Lecture Notes: Single and Paired Swaps in a Helical Minibinder

The target is the SCP2 domain-containing protein from Cercospora.

Target sequence: MGNLASDNSSTRVFDNIRQTIIDNQDTSQKAIKEIGGIFAFELAGDEGGVWHVDLKESGTVNEGFAPQGKAYDVLFQLEVSDFEQPIDETEGVSNELSSSGRMTVSGKTELAAHLEKVFELGRDMPNFGTL

Starting binder sequence, the first baseline: GYLKDFKAAVKASGGDAKKAIKLYKKLFKKYPGLEKSLSDKEILKVFKELGLSLDYAKLHYFLVKYAIALKKDPKKAARYKSYYENQLKKIKAQ

Folding the sequences together gives this model.
Amino acid sequence: MGNLASDNSSTRVFDNIRQTIIDNQDTSQKAIKEIGGIFAFELAGDEGGVWHVDLKESGTVNEGFAPQGKAYDVLFQLEVSDFEQPIDETEGVSNELSSSGRMTVSGKTELAAHLEKVFELGRDMPNFGTL
Amino acid sequence: GYLKDFKAAVKASGGDAKKAIKLYKKLFKKYPGLEKSLSDKEILKVFKELGLSLDYAKLHYFLVKYAIALKKDPKKAARYKSYYENQLKKIKAQ
């Protein structure tokens, strides 16, 4: 559940991921099987925060580094401004952020290969630049 | 098929929200389940075939998603309506 007092772009992305998982059991089960990890996001900036996407067991999305009693598998650290708009507008943004040094990845870094799939769960729109 | 009918609906709507909602409601009635199965890939393929500019592709995409969301998801519908209105203002300011 997103923060009702705030409807900023980062909350929107995580609310979208949560809703996609809830609304499509086949998609969420496939993501858990294929990805198998807890993805933590630490977003710096005034409207930043810490969020996780549990694609290991529960299929949940909440604030914090991991569900209670669990630990994240991979952590992505970036500015909130690098997170919100590029995710909505740019396919392949995970590769771009990683190669540019704007995103720090720690933990089980091999899971970063699935980051774009996680972003796809939260998009309101496709990458129109491929037209 | 459904893609040909979708293409015709996009063209006939002309980017107008009232026309688009009417045409897409008819389309989804003719093809039950299409509002769930119509992929972004298919939508963009149709837009490419119609020769839509980037700005008009965004405009039409938001209308498709708005029409889909109106049935079951008022929060999403409001977001896509806002995206459409902002995109229309951008186009008209050019």

The structures and the effects of every swap described here were computed from modelled interfaces; none was measured in an experiment.

1. The first step was Gln87→Met, on helix 5 of the binder. In the starting model, Gln87 had no lasting contact with the target. The swap outperformed the baseline in silico and became the new baseline. Met87 now lay against the target's Asp23, and the binder's Phe62 reached the target's Phe128. In exchange, the binder's Tyr83 lost its hydrogen bond to the target's Asp124. The whole binder shifted on the target, so the predicted gain probably reflects the new placement as much as the one new side chain.

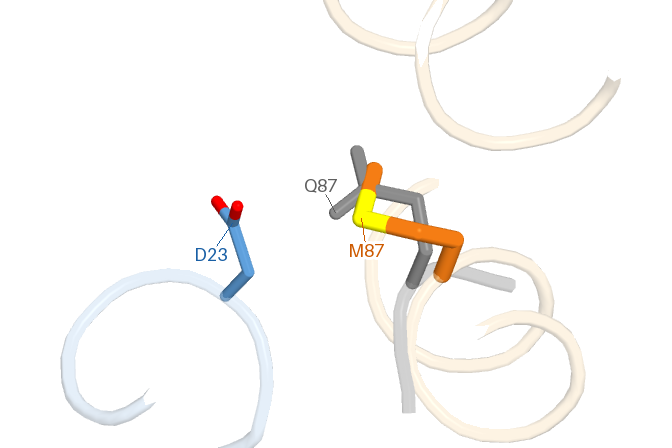
Close-up of Gln87→Met, with the old side chain in gray, the new one in orange and the target's Asp23 in blue. These views use one predicted model apiece and draw its polar contacts as dashes; the text counts only contacts that most of the models share.

2. Next came Ala57→Leu, on helix 4. Ala57 made only slight contact with the target's Phe128 and Leu131. The calculation saw no real difference from the baseline, which stayed as it was. Leu57 sat more firmly against Phe128, and the binder's Asp55 no longer lay close to the target's Asp23, a pairing of like charges. Both changes look helpful on paper, yet the predicted affinity did not follow, and the contacts do not say why.

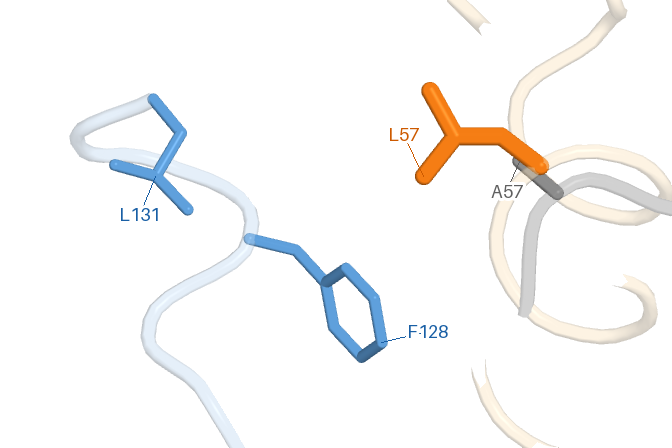
Close-up of Ala57→Leu, with the target's Phe128 and Leu131.

3. The swap here was Lys58→Tyr, also on helix 4. In the baseline, Lys58 formed a salt bridge with the target's Asp23 and lay against Phe128 as well. Predicted affinity fell sharply, and the baseline was kept. The model gave no reliable placement for the variant, so its contacts cannot be read. A likely reason is charge: tyrosine is neutral and cannot replace lysine's salt bridge to an acidic residue.

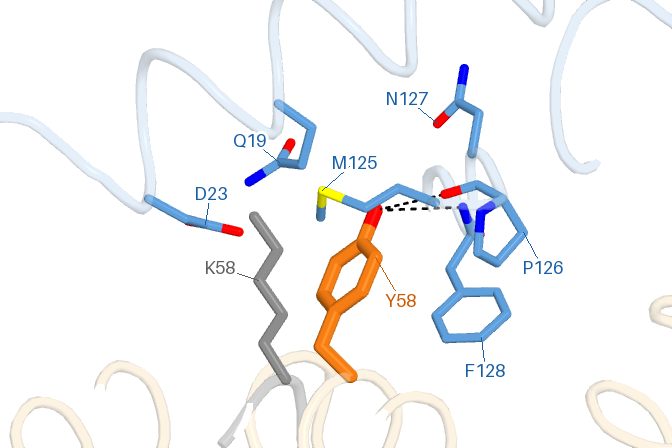
Close-up of Lys58→Tyr, with the target's Gln19, Asp23, Met125, Pro126, Asn127 and Phe128.

4. Tyr61→Phe removed a single hydroxyl group from helix 4. Tyr61 rested on the target's Pro126 and Phe128. The variant scored level with the baseline, which did not change. Phe61 kept both of those contacts, although the binder's Arg79, some distance away, lost a salt bridge with the target's Glu91. The ring seems to do the work at this position, with the hydroxyl adding little.

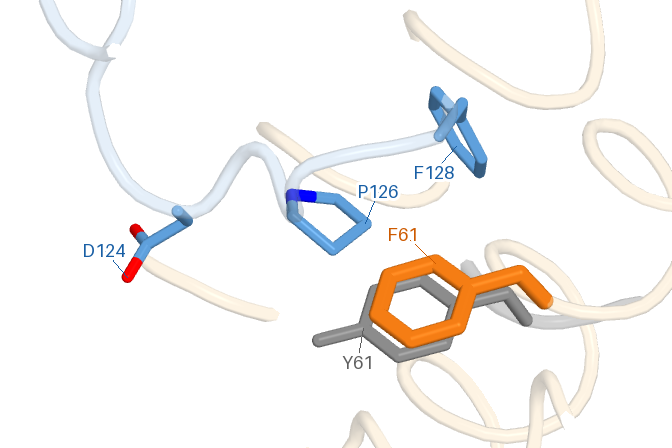
Close-up of Tyr61→Phe, with the target's Asp124, Pro126 and Phe128.

5. The same kind of swap, Tyr83→Phe, was then made on helix 5. In the baseline, Tyr83 hydrogen-bonded to the backbone of the target's Arg123 and touched Met125. This time the swap was strongly favored by the calculation, and it was carried forward as the new baseline. Phe83 settled among the target's Thr20, Asp23, Asn24 and Met125. Around it, the binder's Arg79 gained hydrogen bonds to the backbone of the target's Leu121 and Arg123, and Ser82 gained one to Asn24. Without a hydroxyl to keep satisfied, the ring may be freer to bury itself here.

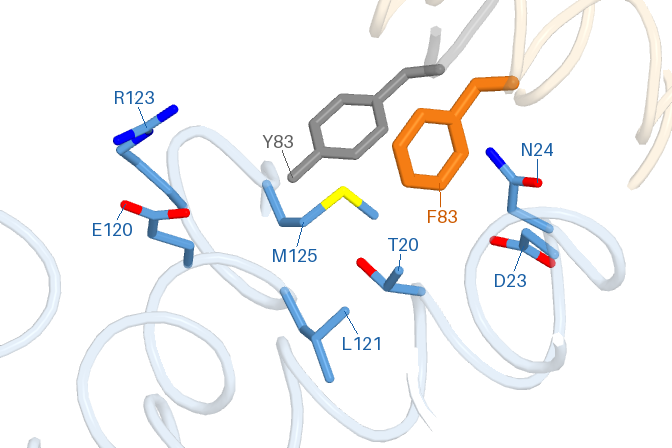
Close-up of Tyr83→Phe, with the target's Thr20, Asp23, Asn24, Glu120, Leu121, Arg123 and Met125.

6. Position 83 was changed again, this time Phe83→Trp. The baseline Phe83 touched Thr20, Asp23, Asn24 and Met125 of the target. The swap was strongly disfavored by the calculation, and Phe83 stayed in the baseline. Trp83 touched the same four residues, and the binder's Leu44 and Leu54 even picked up contacts with the target's Pro126 and Phe128, respectively. The contact list therefore does not explain the drop; the larger ring system may simply fit less comfortably in the same space.

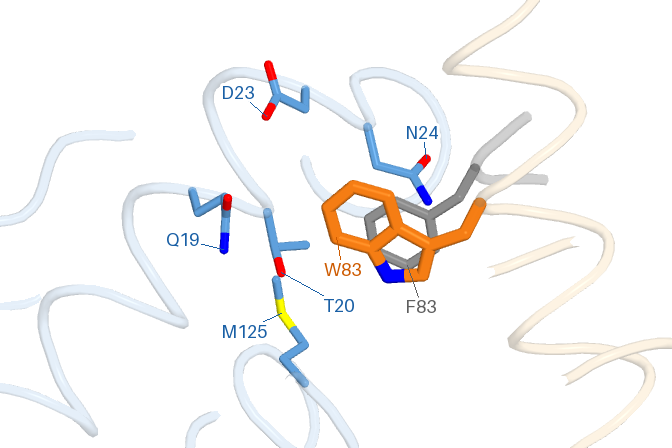
Close-up of Phe83→Trp, with the target's Gln19, Thr20, Asp23, Asn24 and Met125.

7. Lys65→Met replaced a charged side chain on helix 4 with a nonpolar one. Lys65 had no lasting contact with the target. Predicted binding was essentially unchanged, and so was the baseline. Met65 found no partner on the target either, which fits a position that lies outside the interface.

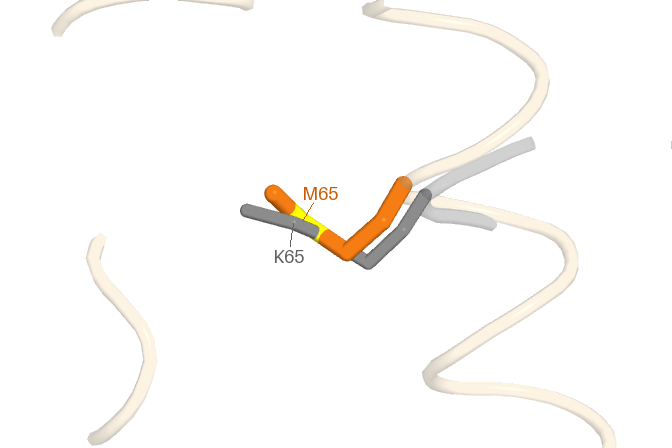
Close-up of Lys65→Met, with no target residue close enough to be drawn.

8. Two swaps were made together: Lys26→Glu on helix 2 plus Phe47→Leu on helix 3. Lys26 did not contact the target, and Phe47 only grazed the target's Leu131. The pair was predicted to strengthen binding, and both swaps entered the baseline. Glu26 still touched nothing on the target, and Leu47 still only grazed Leu131. Nearby, the binder's Lys48 gained a hydrogen bond to the backbone of the target's Thr130, and Ala57 came to rest on Leu131. The smaller Leu47 may have let the helix settle closer, but the two swaps were never tested apart, so neither can be given the credit.

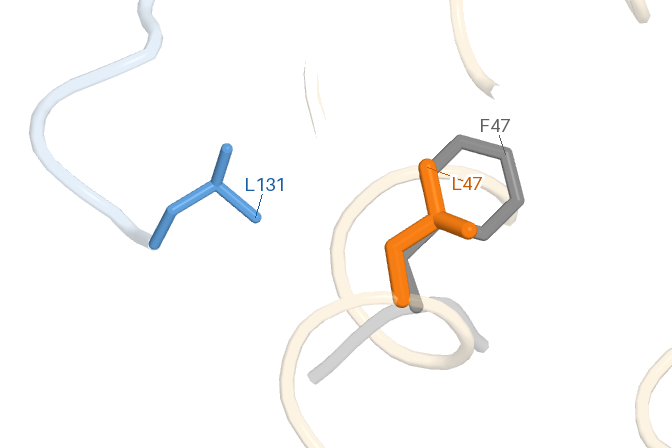
Close-up of Phe47→Leu, with the target's Leu131.

9. Phe83→Ile was the next swap at position 83. As before, Phe83 touched the target's Thr20, Asp23, Asn24 and Met125. The variant fell far short of the baseline in silico, so Phe83 was kept. No trustworthy placement came out of the model, and the new contacts are unknown. Isoleucine is nonpolar but has no aromatic ring, which suggests that greasiness alone is not enough here.

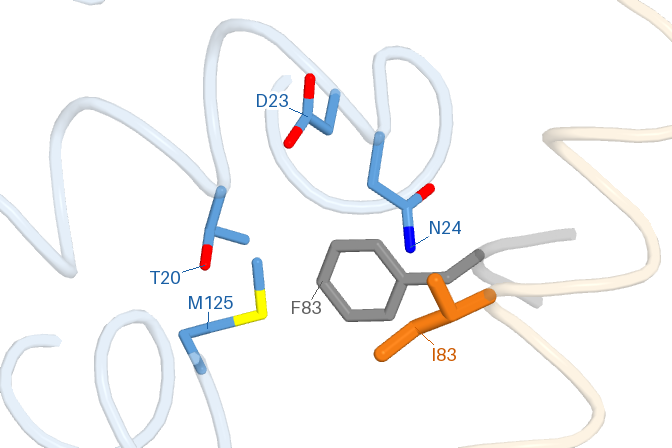
Close-up of Phe83→Ile, with the target's Thr20, Asp23, Asn24 and Met125.

10. Attention moved one residue along helix 5 with Ser82→Asn. Ser82 hydrogen-bonded to the target's Asn24. The swap was predicted to weaken binding, and the baseline held. Asn82 kept the bond to Asn24 and added another to the target's Thr27, but the neighboring Phe83 lost its contact with Asp23. The larger side chain may have cost more at Phe83 than its extra hydrogen bond returned.

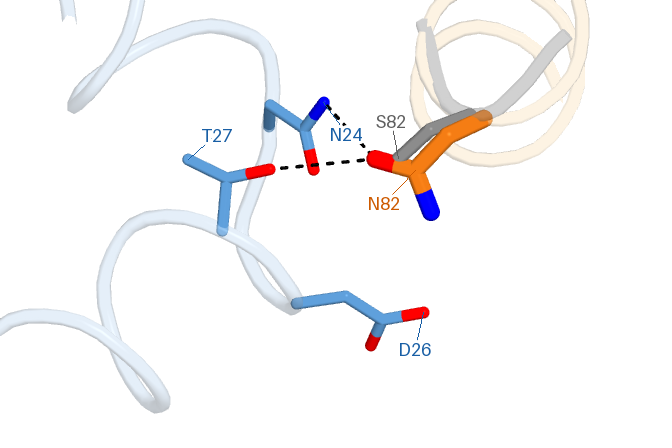
Close-up of Ser82→Asn, with the target's Asn24, Asp26 and Thr27.

11. Ser82→Val tried a nonpolar side chain at the same place, where Ser82 bonded to the target's Asn24. It greatly underperformed the baseline in silico, and Ser82 remained. Val82 only brushed Asn24 and Thr27, and the binder's Phe83 lost its contacts with both Thr20 and Asp23. Valine cannot form a side-chain hydrogen bond, which probably accounts for part of the loss, with the disturbance at Phe83 a plausible second part.

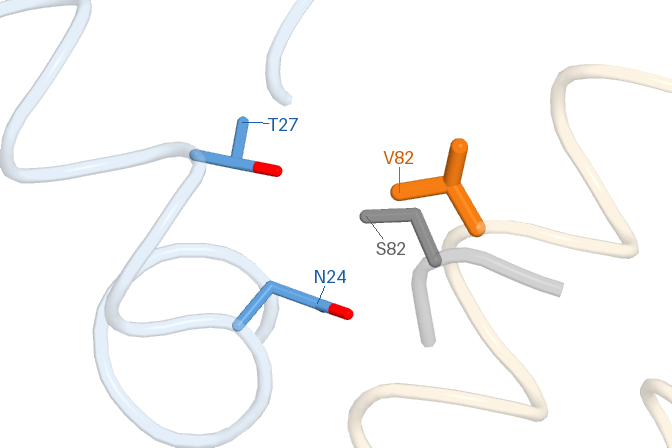
Close-up of Ser82→Val, with the target's Asn24 and Thr27.

12. Phe62→Ile returned to helix 4. Phe62 lay against the target's Met125 and Phe128. Predicted affinity dropped a long way, and the baseline was unchanged. Ile62 held on to Met125 but not Phe128, while the binder's Asp40 lost Pro126 and Lys48 lost its hydrogen bond to the backbone of Thr130. The smaller side chain, lacking an aromatic ring, probably cannot fill the space between the two target residues.

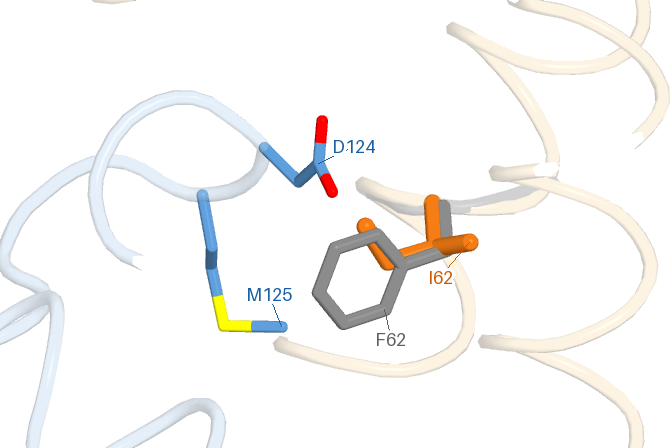
Close-up of Phe62→Ile, with the target's Asp124 and Met125.

13. Another pair followed on helix 5: Tyr80→Phe plus Lys90→Glu. Tyr80 made slight contact with the target's Asp124, and Lys90 formed a salt bridge with Asp23. Together they were heavily disfavored by the calculation, and neither was kept. Phe80 touched Asp124 as lightly as before, whereas Glu90 had no lasting contact with the target. Reversing the charge opposite an acidic residue is the likelier cause, though the pair was not separated.

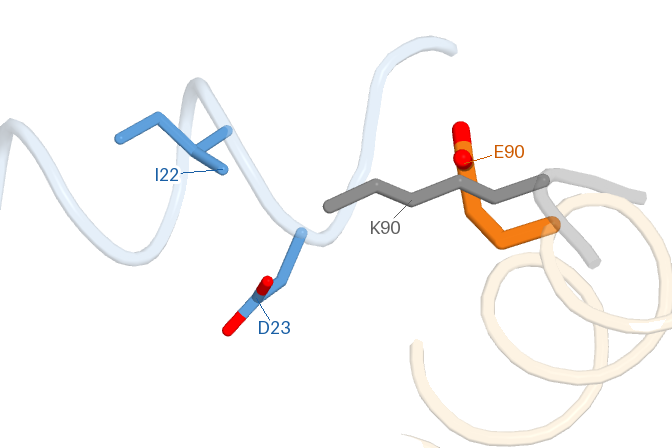
Close-up of Lys90→Glu, with the target's Ile22 and Asp23.

14. Tyr61→Ala plus Arg79→Met changed helices 4 and 5 at once. Tyr61 rested on the target's Pro126 and Phe128, and Arg79 hydrogen-bonded to the backbone of Leu121 and Arg123. The double swap was predicted to weaken binding severely, and the baseline stood. The model could not place the variant reliably. One swap removes an aromatic ring and the other a hydrogen-bonding group, so either loss, or both, could be responsible.

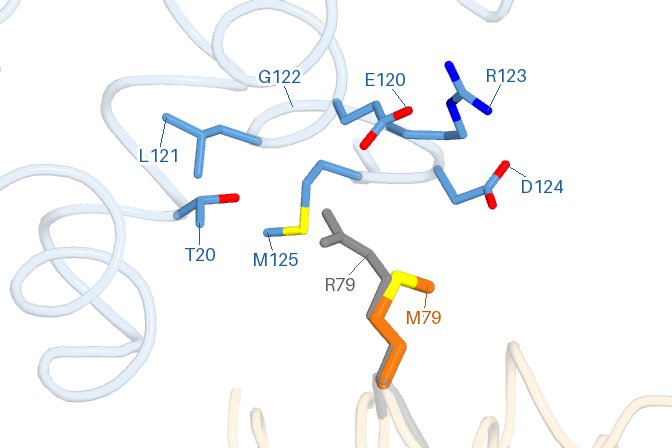
Close-up of Arg79→Met, with the target's Thr20, Glu120, Leu121, Gly122, Arg123, Asp124 and Met125.

15. The next pair was Phe62→Asn plus Asn86→Asp. Phe62 sat against the target's Met125 and Phe128, while Asn86 hydrogen-bonded to Asn24 and Asp26 and to the backbone of Gln25 and Asp26. The variant ranked far below the baseline in silico, which was retained. The binder took up a different position, with Asn62 hydrogen-bonded to the target's Gln19 and Asp86 in a salt bridge with Arg18. A polar side chain at 62 and a negative charge at 86, next to the target's Asp26, both look unfavorable, but their shares cannot be told apart.

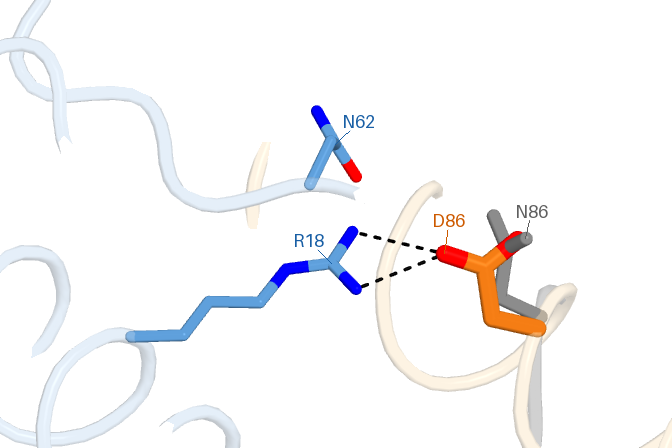
Close-up of Asn86→Asp, with the target's Arg18 and Asn62.

16. Leu54→Val trimmed a nonpolar side chain on helix 4. Leu54 rested on the target's Leu131. Predicted affinity neither rose nor fell appreciably, and the baseline kept its leucine. Val54 only skimmed Leu131, so this contact seems to contribute little to the computed result.

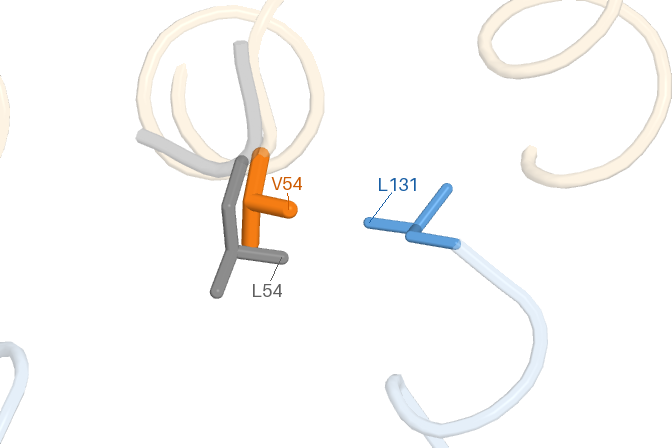
Close-up of Leu54→Val, with the target's Leu131.

The overall best design is therefore the baseline left after step 8. It carries Gln87→Met, Tyr83→Phe, Lys26→Glu and Phe47→Leu, and it is predicted to bind far better than the starting binder.

Final binder sequence: GYLKDFKAAVKASGGDAKKAIKLYKELFKKYPGLEKSLSDKEILKVLKELGLSLDYAKLHYFLVKYAIALKKDPKKAARYKSFYENMLKKIKAQ

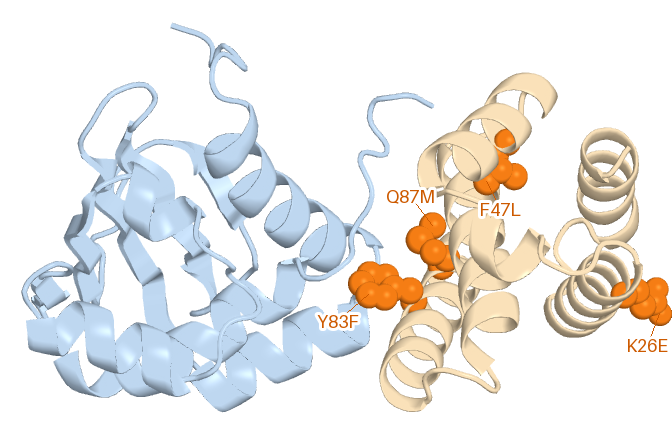
The whole final complex, with the target in pale blue, the binder in pale orange, and the side chains that differ from the start as orange spheres.

What this target wants from a binder

The predictions favor a binder that presents aromatic rings to the target's Met125, Pro126 and Phe128 and surrounds them with well-placed polar and positive groups. Position 83 is the most exacting: phenylalanine was preferred over tyrosine, tryptophan and isoleucine. Position 62 also favors phenylalanine, since isoleucine alone did much worse. At 61, tyrosine and phenylalanine were equivalent; alanine failed only alongside a second swap, so the need for a ring there is likely but unproven.

The target's Asp23 and Asp26 call for positive charge. Lys58 is well supported, Lys90 less firmly because it was changed as part of a pair, and Lys89, which pairs with Asp26 in the final model, was never varied. Position 82 wants a small side chain that can hydrogen-bond, as serine does. Arg79 and Asn86 make several hydrogen bonds and are best left alone, although each was tested only in company. Met87 is a favorable nonpolar contact beside Asp23.

The predictions advise against negative charge facing the acidic patch, against extra bulk at 82 or 83, and against losing the ring at 62. Positions 54, 57 and 65 tolerated the changes tried, so they offer room to adjust other properties at little predicted cost.